# Designing a minibinder for a poppy phloem protein

The target is the PHLOEM PROTEIN 2-LIKE A1-like protein of Papaver, possibly a single domain of it. Its binding site is built mostly from loops rich in aromatic side chains, with a few residues from neighbouring strands.

Target sequence: MITWLIIVQFSVSRSSPSLLDHITRDADMNIELLARRRRGIFLNQNKEKCWIDSSGRNCFMLFPRSLQIAWEEDTRYWTWLSIIEPSASDDVEIEVPELVKVCYLGVSGIIDISKLSPGIKYEVVFLVMFREDSYGWEAPVDVCLVHPDGQRLIQKTNLQNMPKAQWIEIHVGDFQTSQQPGDQGKEVSFIMSEHGGHWKSGLVIEGAIIRPKK

Starting binder, 63 residues forming two helices joined by a loop: MSEELKQLFKDQKEFLRKLQQYGIDKLKYYIYEDKKKAMFYAWIIMTTQEMISEIEELERALA

The predicted pose of the binder on its target:
């Protein structure tokens, strides 16, 4: 418990507001939901994490090394940091990218629906932080969720006035799992992009969360 | 800086902005359909913006 609070405080305080501001933000998410994520199990060489919400439904987090990030290996555009992510046993070090600058922002991932609880409405969010010196977010970003049948909805999200120096969620979209599990290989894709001819800077990505929506 | 050089920089940036806009328009068409084509046009957007930034640095240095 003390170690978990220290790790949460450390993560919040890197380029972020005080622990009190983090706790206030998490009150909107329920402290119990954060605690359940902390007790999660790392998968896929620590690139993913799984836990169960208060209703017994599967939740997943995809860390950045399991995502597709345009230009991710080019240090002119991204710098990779290490942070501590709690687990049920030993804490795990994960890598997160910090945006130096890009014109084309492209971040995407996939989730296998067979890993999710059947008959549940799910949502996908990106968990991100804007540094205090971030710039270039005046234009909305596009978010898109692509269903296995190819249906998709492109939405625009305005990030211009999001709080800085604290973790925030960017909603991508919702989808429904079937009541009949067993359709292996069905995937949902999710994409956040912005492609204006201007530099964008100061975004940090912790990952994508796939969880039941109330 | 001479008026001729100012006009040259202006003309080059205008061309680069047109090429960049072509890349932006094509990227919108391919971003959900063809990853390889989308990345090619994303490269055009990045490269043209780098060139515009270099011209603007020269303008400031020669002002």

Nothing here is measured: the structures are computed, and the effect of each change is inferred from the predicted interface.

Residues numbered up to 63 below belong to the binder, and all higher numbers belong to the target. Each mutant is made from and compared with the current lead, the best design so far, which is initially the starting binder.

## The helices and the aromatic loops

Problem 1. Helix 2 takes isoleucine in place of Met39, threonine in place of Ile45, valine in place of Met46 and isoleucine in place of Gln49. On the target, Met39 touches Ala70 and Trp71, Ile45 grazes Cys103, Met46 nestles among Trp71, Tyr77, Val102, Cys103 and Tyr104, and Gln49 meets Cys103 and Trp199. Is this tolerated without loss of predicted affinity?

Solution. No, much predicted affinity is lost, and the binder cannot be placed reliably. Valine may be too short to fill the space around position 46, but the substitutions cannot be judged separately.

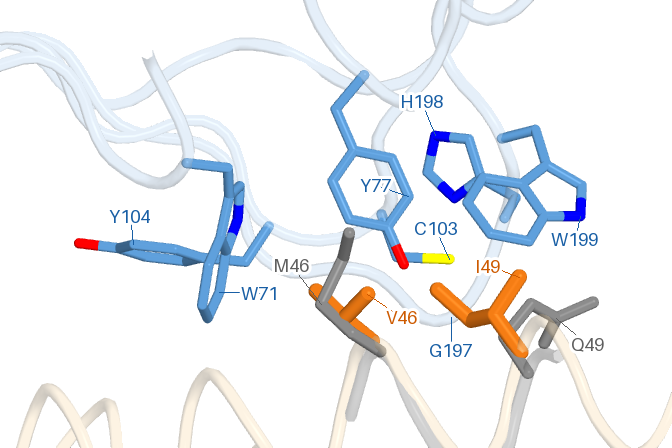
Valine in place of Met46 and isoleucine in place of Gln49, overlaid on the lead's pose near target Trp71, Cys103 and Trp199, with old side chains gray, new ones orange and target residues blue. In every panel, a dashed line is a polar contact in that particular model; the description keeps to bonds found in a majority of the models.

Problem 2. This mutant has glutamine in place of Arg17, leucine in place of Ile24, phenylalanine in place of Met39 and leucine in place of Ala42. Arg17 hydrogen-bonds to the target's Gly197 backbone, Ile24 brushes that same loop, Met39 touches Ala70 and Trp71, and Ala42 sits against Trp71 and Tyr104. Is predicted binding stronger or weaker?

Solution. Weaker. The binder docks differently, with Phe39 against target Val146, Arg152 and Ile191, while the other new residues make no lasting contact. Leucine may be too bulky for the space Ala42 occupies.

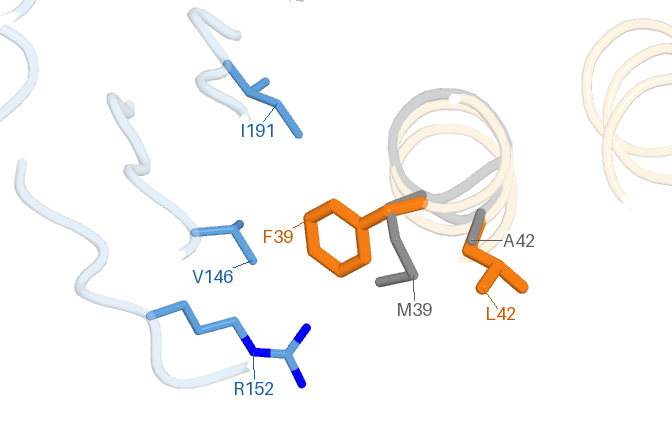
Phenylalanine in place of Met39 and leucine in place of Ala42, with target Val146, Arg152 and Ile191 and the old binder overlaid on the mutant's pose.

Problem 3. The only substitution is glutamate in place of Gln49, which lies against target Cys103 and Trp199. Does predicted binding drop?

Solution. Yes, it drops sharply, leaving no dependable model of the complex. The two side chains are nearly identical in shape, so the negative charge is the likely cause.

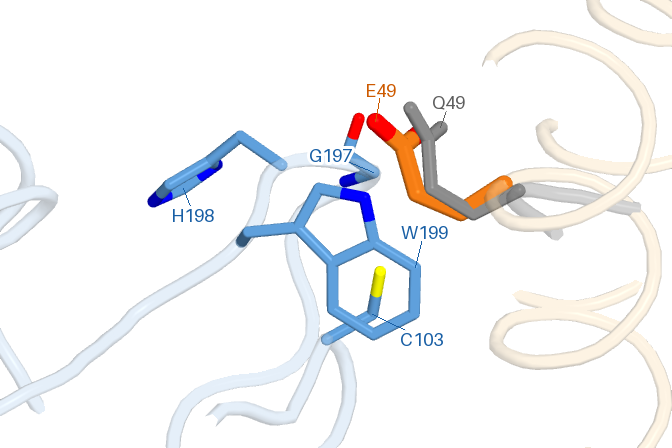
Glutamate in place of Gln49, overlaid on the lead's pose near target Cys103, His198 and Trp199.

Problem 4. Consider threonine in place of Ile24, alanine in place of Leu27, asparagine in place of Ile31 and phenylalanine in place of Met46. On helix 1, Ile24 skims target His195, Leu27 covers Tyr104 and His195, and Ile31 touches Tyr104, as does Met46 from helix 2. Is predicted affinity preserved?

Solution. No, it falls steeply, and no convincing pose emerges. The smaller helix 1 residues probably cover Tyr104 and His195 less well, and a rigid ring may crowd position 46.

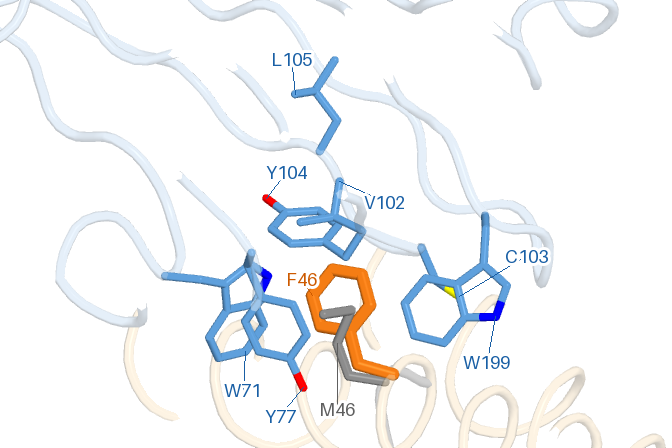
Phenylalanine in place of Met46, overlaid on the lead's pose among target Trp71, Tyr77 and Tyr104.

Problem 5. Lysine in place of Leu27 accompanies serine in place of Met46. Both original residues touch target Tyr104, from different helices. Pick the word for predicted binding: stronger or weaker?

Solution. Much weaker, with the binder's placement uncertain. Serine probably cannot reach methionine's partners, and lysine brings a charge to a spot where leucine covers aromatic rings.

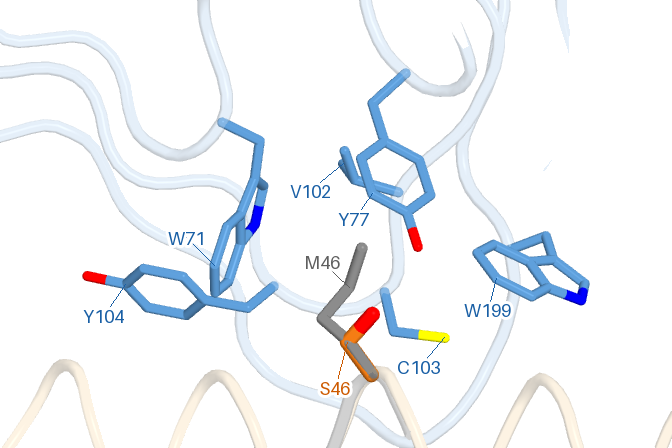
Serine in place of Met46, overlaid on the lead's pose near target Trp71, Val102 and Tyr104.

Problem 6. This mutant carries glutamine in place of Leu27, arginine in place of Lys28, tyrosine in place of Met46 and glutamate in place of Gln49. Leu27 and Lys28 rest on target His195, while Met46 and Gln49 share Cys103. Does modelled binding drop?

Solution. Yes, severely, and no trustworthy complex forms. Glutamate at 49 is damaging alone and could explain this, so little is learned about the other substitutions.

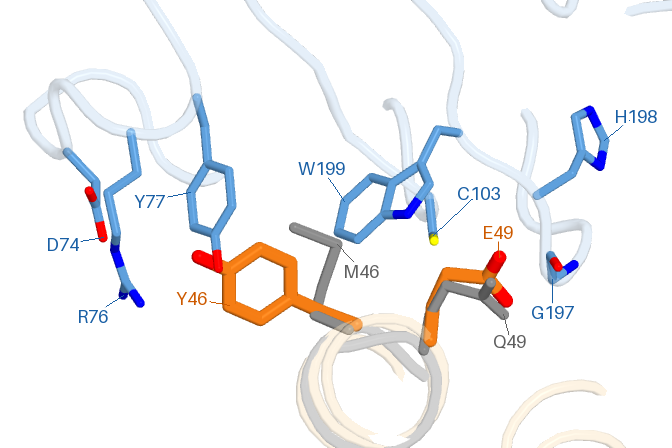
Tyrosine in place of Met46 and glutamate in place of Gln49, overlaid on the lead's pose near target Arg76, Tyr77 and Trp199.

## The flanks at target Arg152 and Trp199

Problem 7. The binder's loop takes glutamine in place of Glu33, which forms a salt bridge with target Arg152. Is this tolerated without loss of predicted affinity?

Solution. Yes, predicted affinity is about unchanged, though the substitution is not carried forward. Gln33 only grazes Arg152, suggesting that the salt bridge adds little, as is common for charge pairs exposed to water.

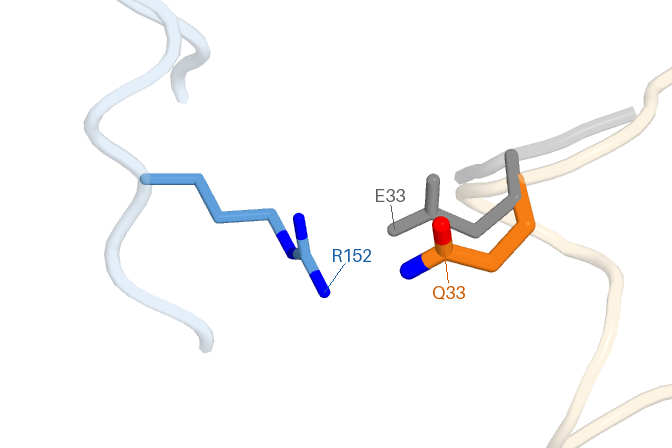
Glutamine in place of Glu33, beside target Arg152.

Problem 8. Valine in place of Tyr32 comes with phenylalanine in place of Ser53. From the loop, Tyr32 lies across target Cys144, Arg152, Ile154 and Ile191, while Ser53 on helix 2 hydrogen-bonds to Trp199. Is binding expected to be stronger or weaker?

Solution. Far weaker, with no reliable pose. Phenylalanine's side chain cannot make serine's hydrogen bond, and valine has less reach than tyrosine. Either could matter.

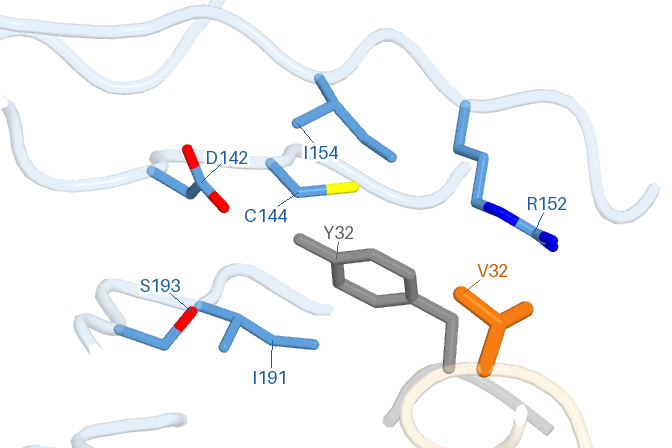
Valine in place of Tyr32, overlaid on the lead's pose near target Cys144, Arg152, Ile154 and Ile191.

Problem 9. Judge the mutant with arginine in place of Lys28, which touches target His195, and lysine in place of Gln49, which touches Cys103 and Trp199. Does predicted binding drop?

Solution. Yes, greatly. The binder shifts, neither new residue holds a contact, Arg17 loses its bond to Gly197, and Met39 leaves Ala70 and Trp71. The contacts do not reveal which substitution drives the shift.

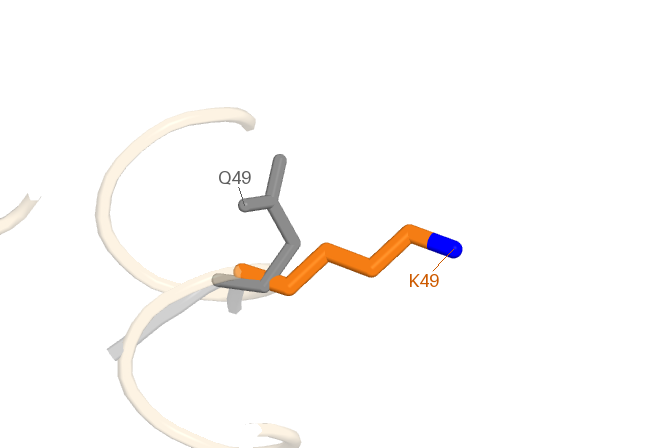
Lysine in place of Gln49, with the old binder overlaid on the mutant's pose and no target residue near enough to draw.

Problem 10. Take glutamate in place of Tyr32 and tryptophan in place of Ser53. Tyr32 covers the target patch around Ile191, and Ser53 bonds to Trp199. Does predicted affinity survive?

Solution. No, the loss is large, and the binder finds no settled position. Glutamate may suit the partly hydrophobic patch poorly despite nearby Arg152, and tryptophan's bulky side chain has no oxygen to accept a bond from Trp199.

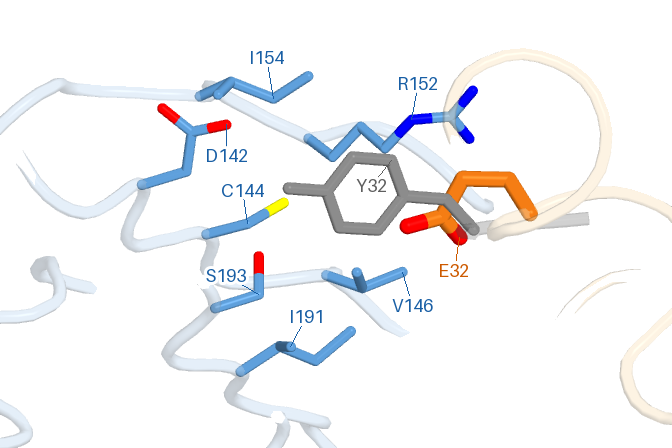
Glutamate in place of Tyr32, overlaid on the lead's pose near target Cys144, Arg152 and Ile191.

## Around target Tyr104, His195 and Trp199

Problem 11. This mutant has glutamine in place of both Arg17 and Leu27, asparagine in place of Ile45 and proline in place of Glu50. Arg17 bonds to target Gly197, Leu27 covers Tyr104 and His195, Ile45 brushes Cys103, and Glu50 hydrogen-bonds to Tyr77 while leaning on Trp199. Is computed binding stronger or weaker?

Solution. Much weaker, without a credible complex. Proline probably distorts helix 2 as well as removing the Tyr77 bond, although the other substitutions may contribute.

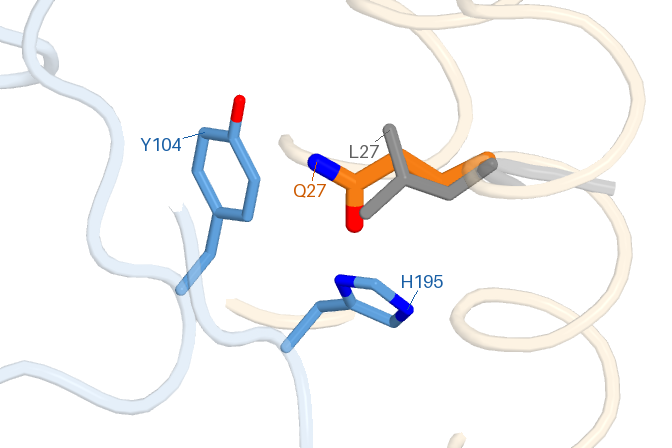
Glutamine in place of Leu27, overlaid on the lead's pose beside target Tyr104 and His195.

Problem 12. Judge valine in place of Ile24, leucine in place of both Ala42 and Ile45, and asparagine in place of Glu50. The isoleucines skim target His195 and Gly196, Ala42 faces Trp71 and Tyr104, and Glu50 bonds to Tyr77. Does predicted binding drop?

Solution. Yes, it plunges, and the pose is unresolved. Crowding at 42 is again a possible cause, and asparagine may fall short of Tyr77.

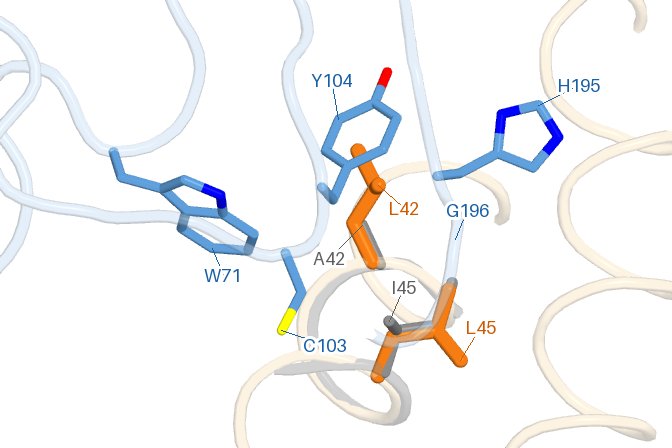
Leucine in place of Ala42 and Ile45, overlaid on the lead's pose near target Trp71, Tyr104 and His195.

Problem 13. Glutamate in place of Ile31 joins glutamine in place of Met46. Ile31 touches target Tyr104, and Met46 sits among Trp71, Tyr77 and Val102 to Tyr104. Is the pair tolerated without loss of predicted affinity?

Solution. Yes, and predicted affinity even improves, making this the current lead. Glu31 hydrogen-bonds to Tyr104, Ser193 and His195. Gln46 still touches Trp71, Val102 and Cys103, and adds hydrogen bonds to the backbone of Cys103 and Tyr104. Elsewhere, Gln49 gains contact with Gly197 as Arg17 loses its bond there.

This aromatic surface evidently offers polar partners too. Glutamine, with roughly methionine's reach, can both fill the space and bond to the backbone. The new bonds probably explain the gain, but neither substitution can be credited alone.

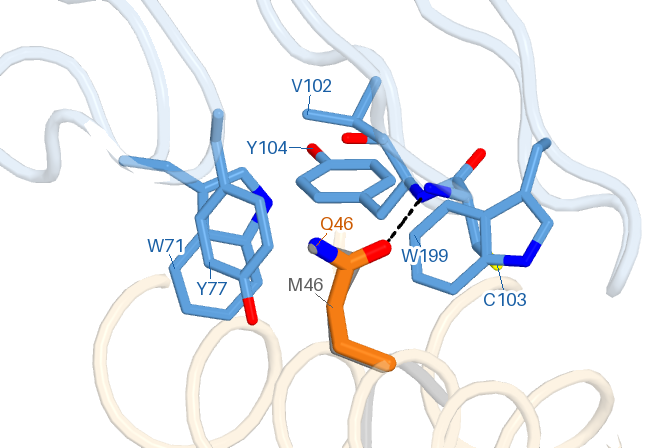
Glutamine in place of Met46, among target Trp71, Val102, Cys103 and Tyr104.

Problem 14. The current lead receives aspartate in place of Ser53, the hydrogen-bond partner of target Trp199. Is predicted binding stronger or weaker?

Solution. Stronger, so Asp53 joins Glu31 and Gln46 in the current lead. The Trp199 bond persists, while Gln49 loses its Gly197 contact. A charged carboxylate is probably a better acceptor for tryptophan's ring NH than serine's hydroxyl is.

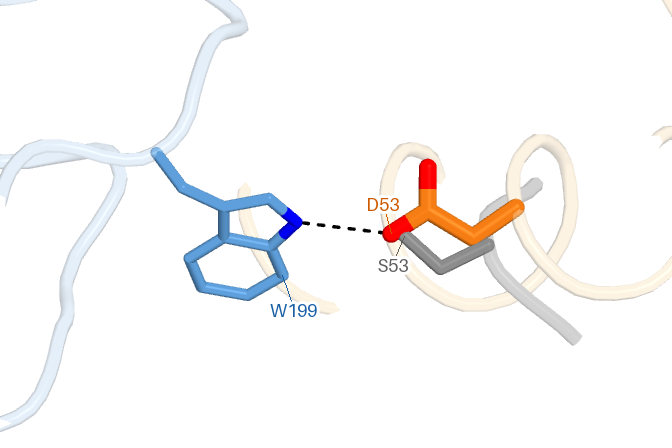
Aspartate in place of Ser53, beside target Trp199.

## The binder's loop and adjoining helices

Problem 15. This mutant has leucine in place of Ile24, phenylalanine in place of Tyr32, arginine in place of Ile45 and glutamine in place of Glu50. Ile24 now rests on target His195 and Gly196, which Ile45 brushes. Tyr32 covers the Ile191 patch, and Glu50 engages Tyr77 and Trp199. Does modelled binding drop?

Solution. Yes, heavily, with no dependable pose, so the current lead stands. Long, charged arginine is the most drastic substitution and may fit poorly, but the subtler ones cannot be cleared.

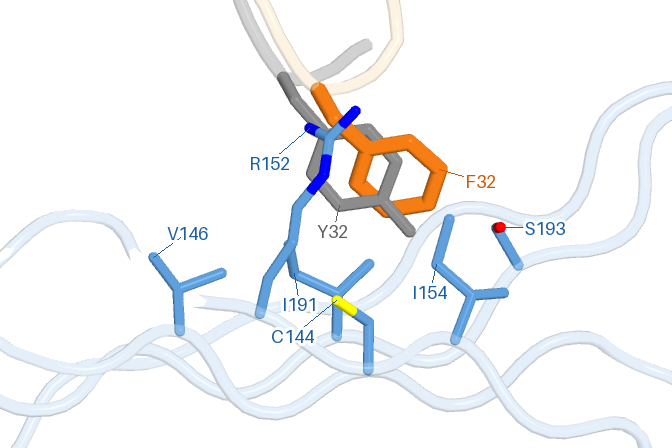
Phenylalanine in place of Tyr32, near target Cys144, Arg152, Ile154 and Ile191.

Problem 16. Consider alanine in place of Gly23, leucine in place of Tyr32, phenylalanine in place of Trp43 and lysine in place of Gln49. Gly23 on helix 1 has no lasting target contact, Tyr32 covers the Ile191 patch, Trp43 on helix 2 grazes Trp71, and Gln49 meets Cys103 and Trp199. Is predicted affinity preserved?

Solution. Yes, it even improves, and this mutant becomes the current lead. Ala23 makes no lasting contact, Leu32 touches only Arg152, Phe43 grazes Trp71, and Lys49 keeps glutamine's partners. Gln20 now reaches Gly197, and Glu31 reaches Ile191.

These contacts do not clearly explain the gain, though alanine may steady helix 1. Lys49 also appears in the much poorer mutant of Problem 9, so either its effect depends on its surroundings or Arg28 causes that loss.

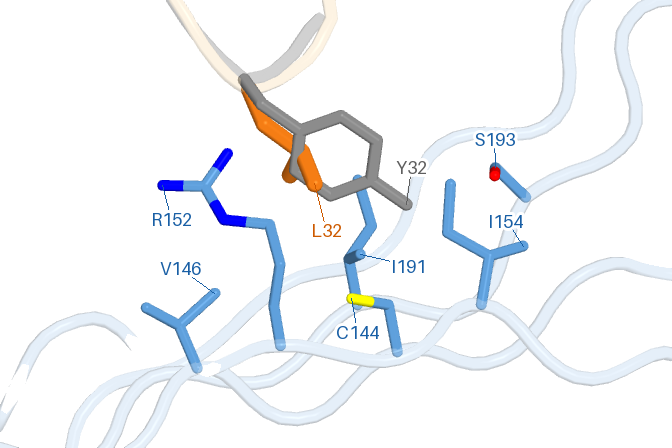
Leucine in place of Tyr32, near target Cys144, Arg152, Ile154 and Ile191.

## The whole interface

The mutant of Problem 16 is the best overall, predicted to bind far better than the starting binder and with a confidently modelled interface. It carries Ala23, Glu31, Leu32, Phe43, Gln46, Lys49 and Asp53.

Final binder: MSEELKQLFKDQKEFLRKLQQYAIDKLKYYELEDKKKAMFYAFIIQTTKEMIDEIEELERALA

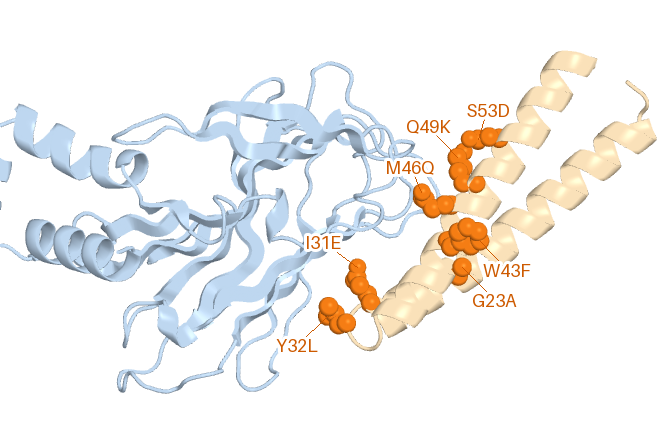
The final complex, with the target pale blue, the binder pale orange and side chains that differ from the start as orange spheres.

The predictions favor polar side chains that reach specific partners among the target's aromatic residues: glutamate at binder position 31 for Tyr104, Ser193 and His195, together with glutamine at 46 for the Cys103 and Tyr104 backbone, and aspartate at 53 for Trp199. Only the aspartate's benefit is shown in isolation.

Around them, the best design keeps nonpolar Ile24, Leu27, Met39, Ala42 and Ile45 against the target's loops, Lys28 on His195, and Glu50 bonded to Tyr77. The salt bridge at 33 appears dispensable, and position 32 need not be aromatic.

The clearest thing to avoid is glutamate at 49, where glutamine or, in the final setting, lysine fits. On the less direct evidence of combined substitutions, the predictions also disfavor short or aromatic residues at 46, bulk at 42, large rings at 53, small or polar residues at 27, and replacing Glu50.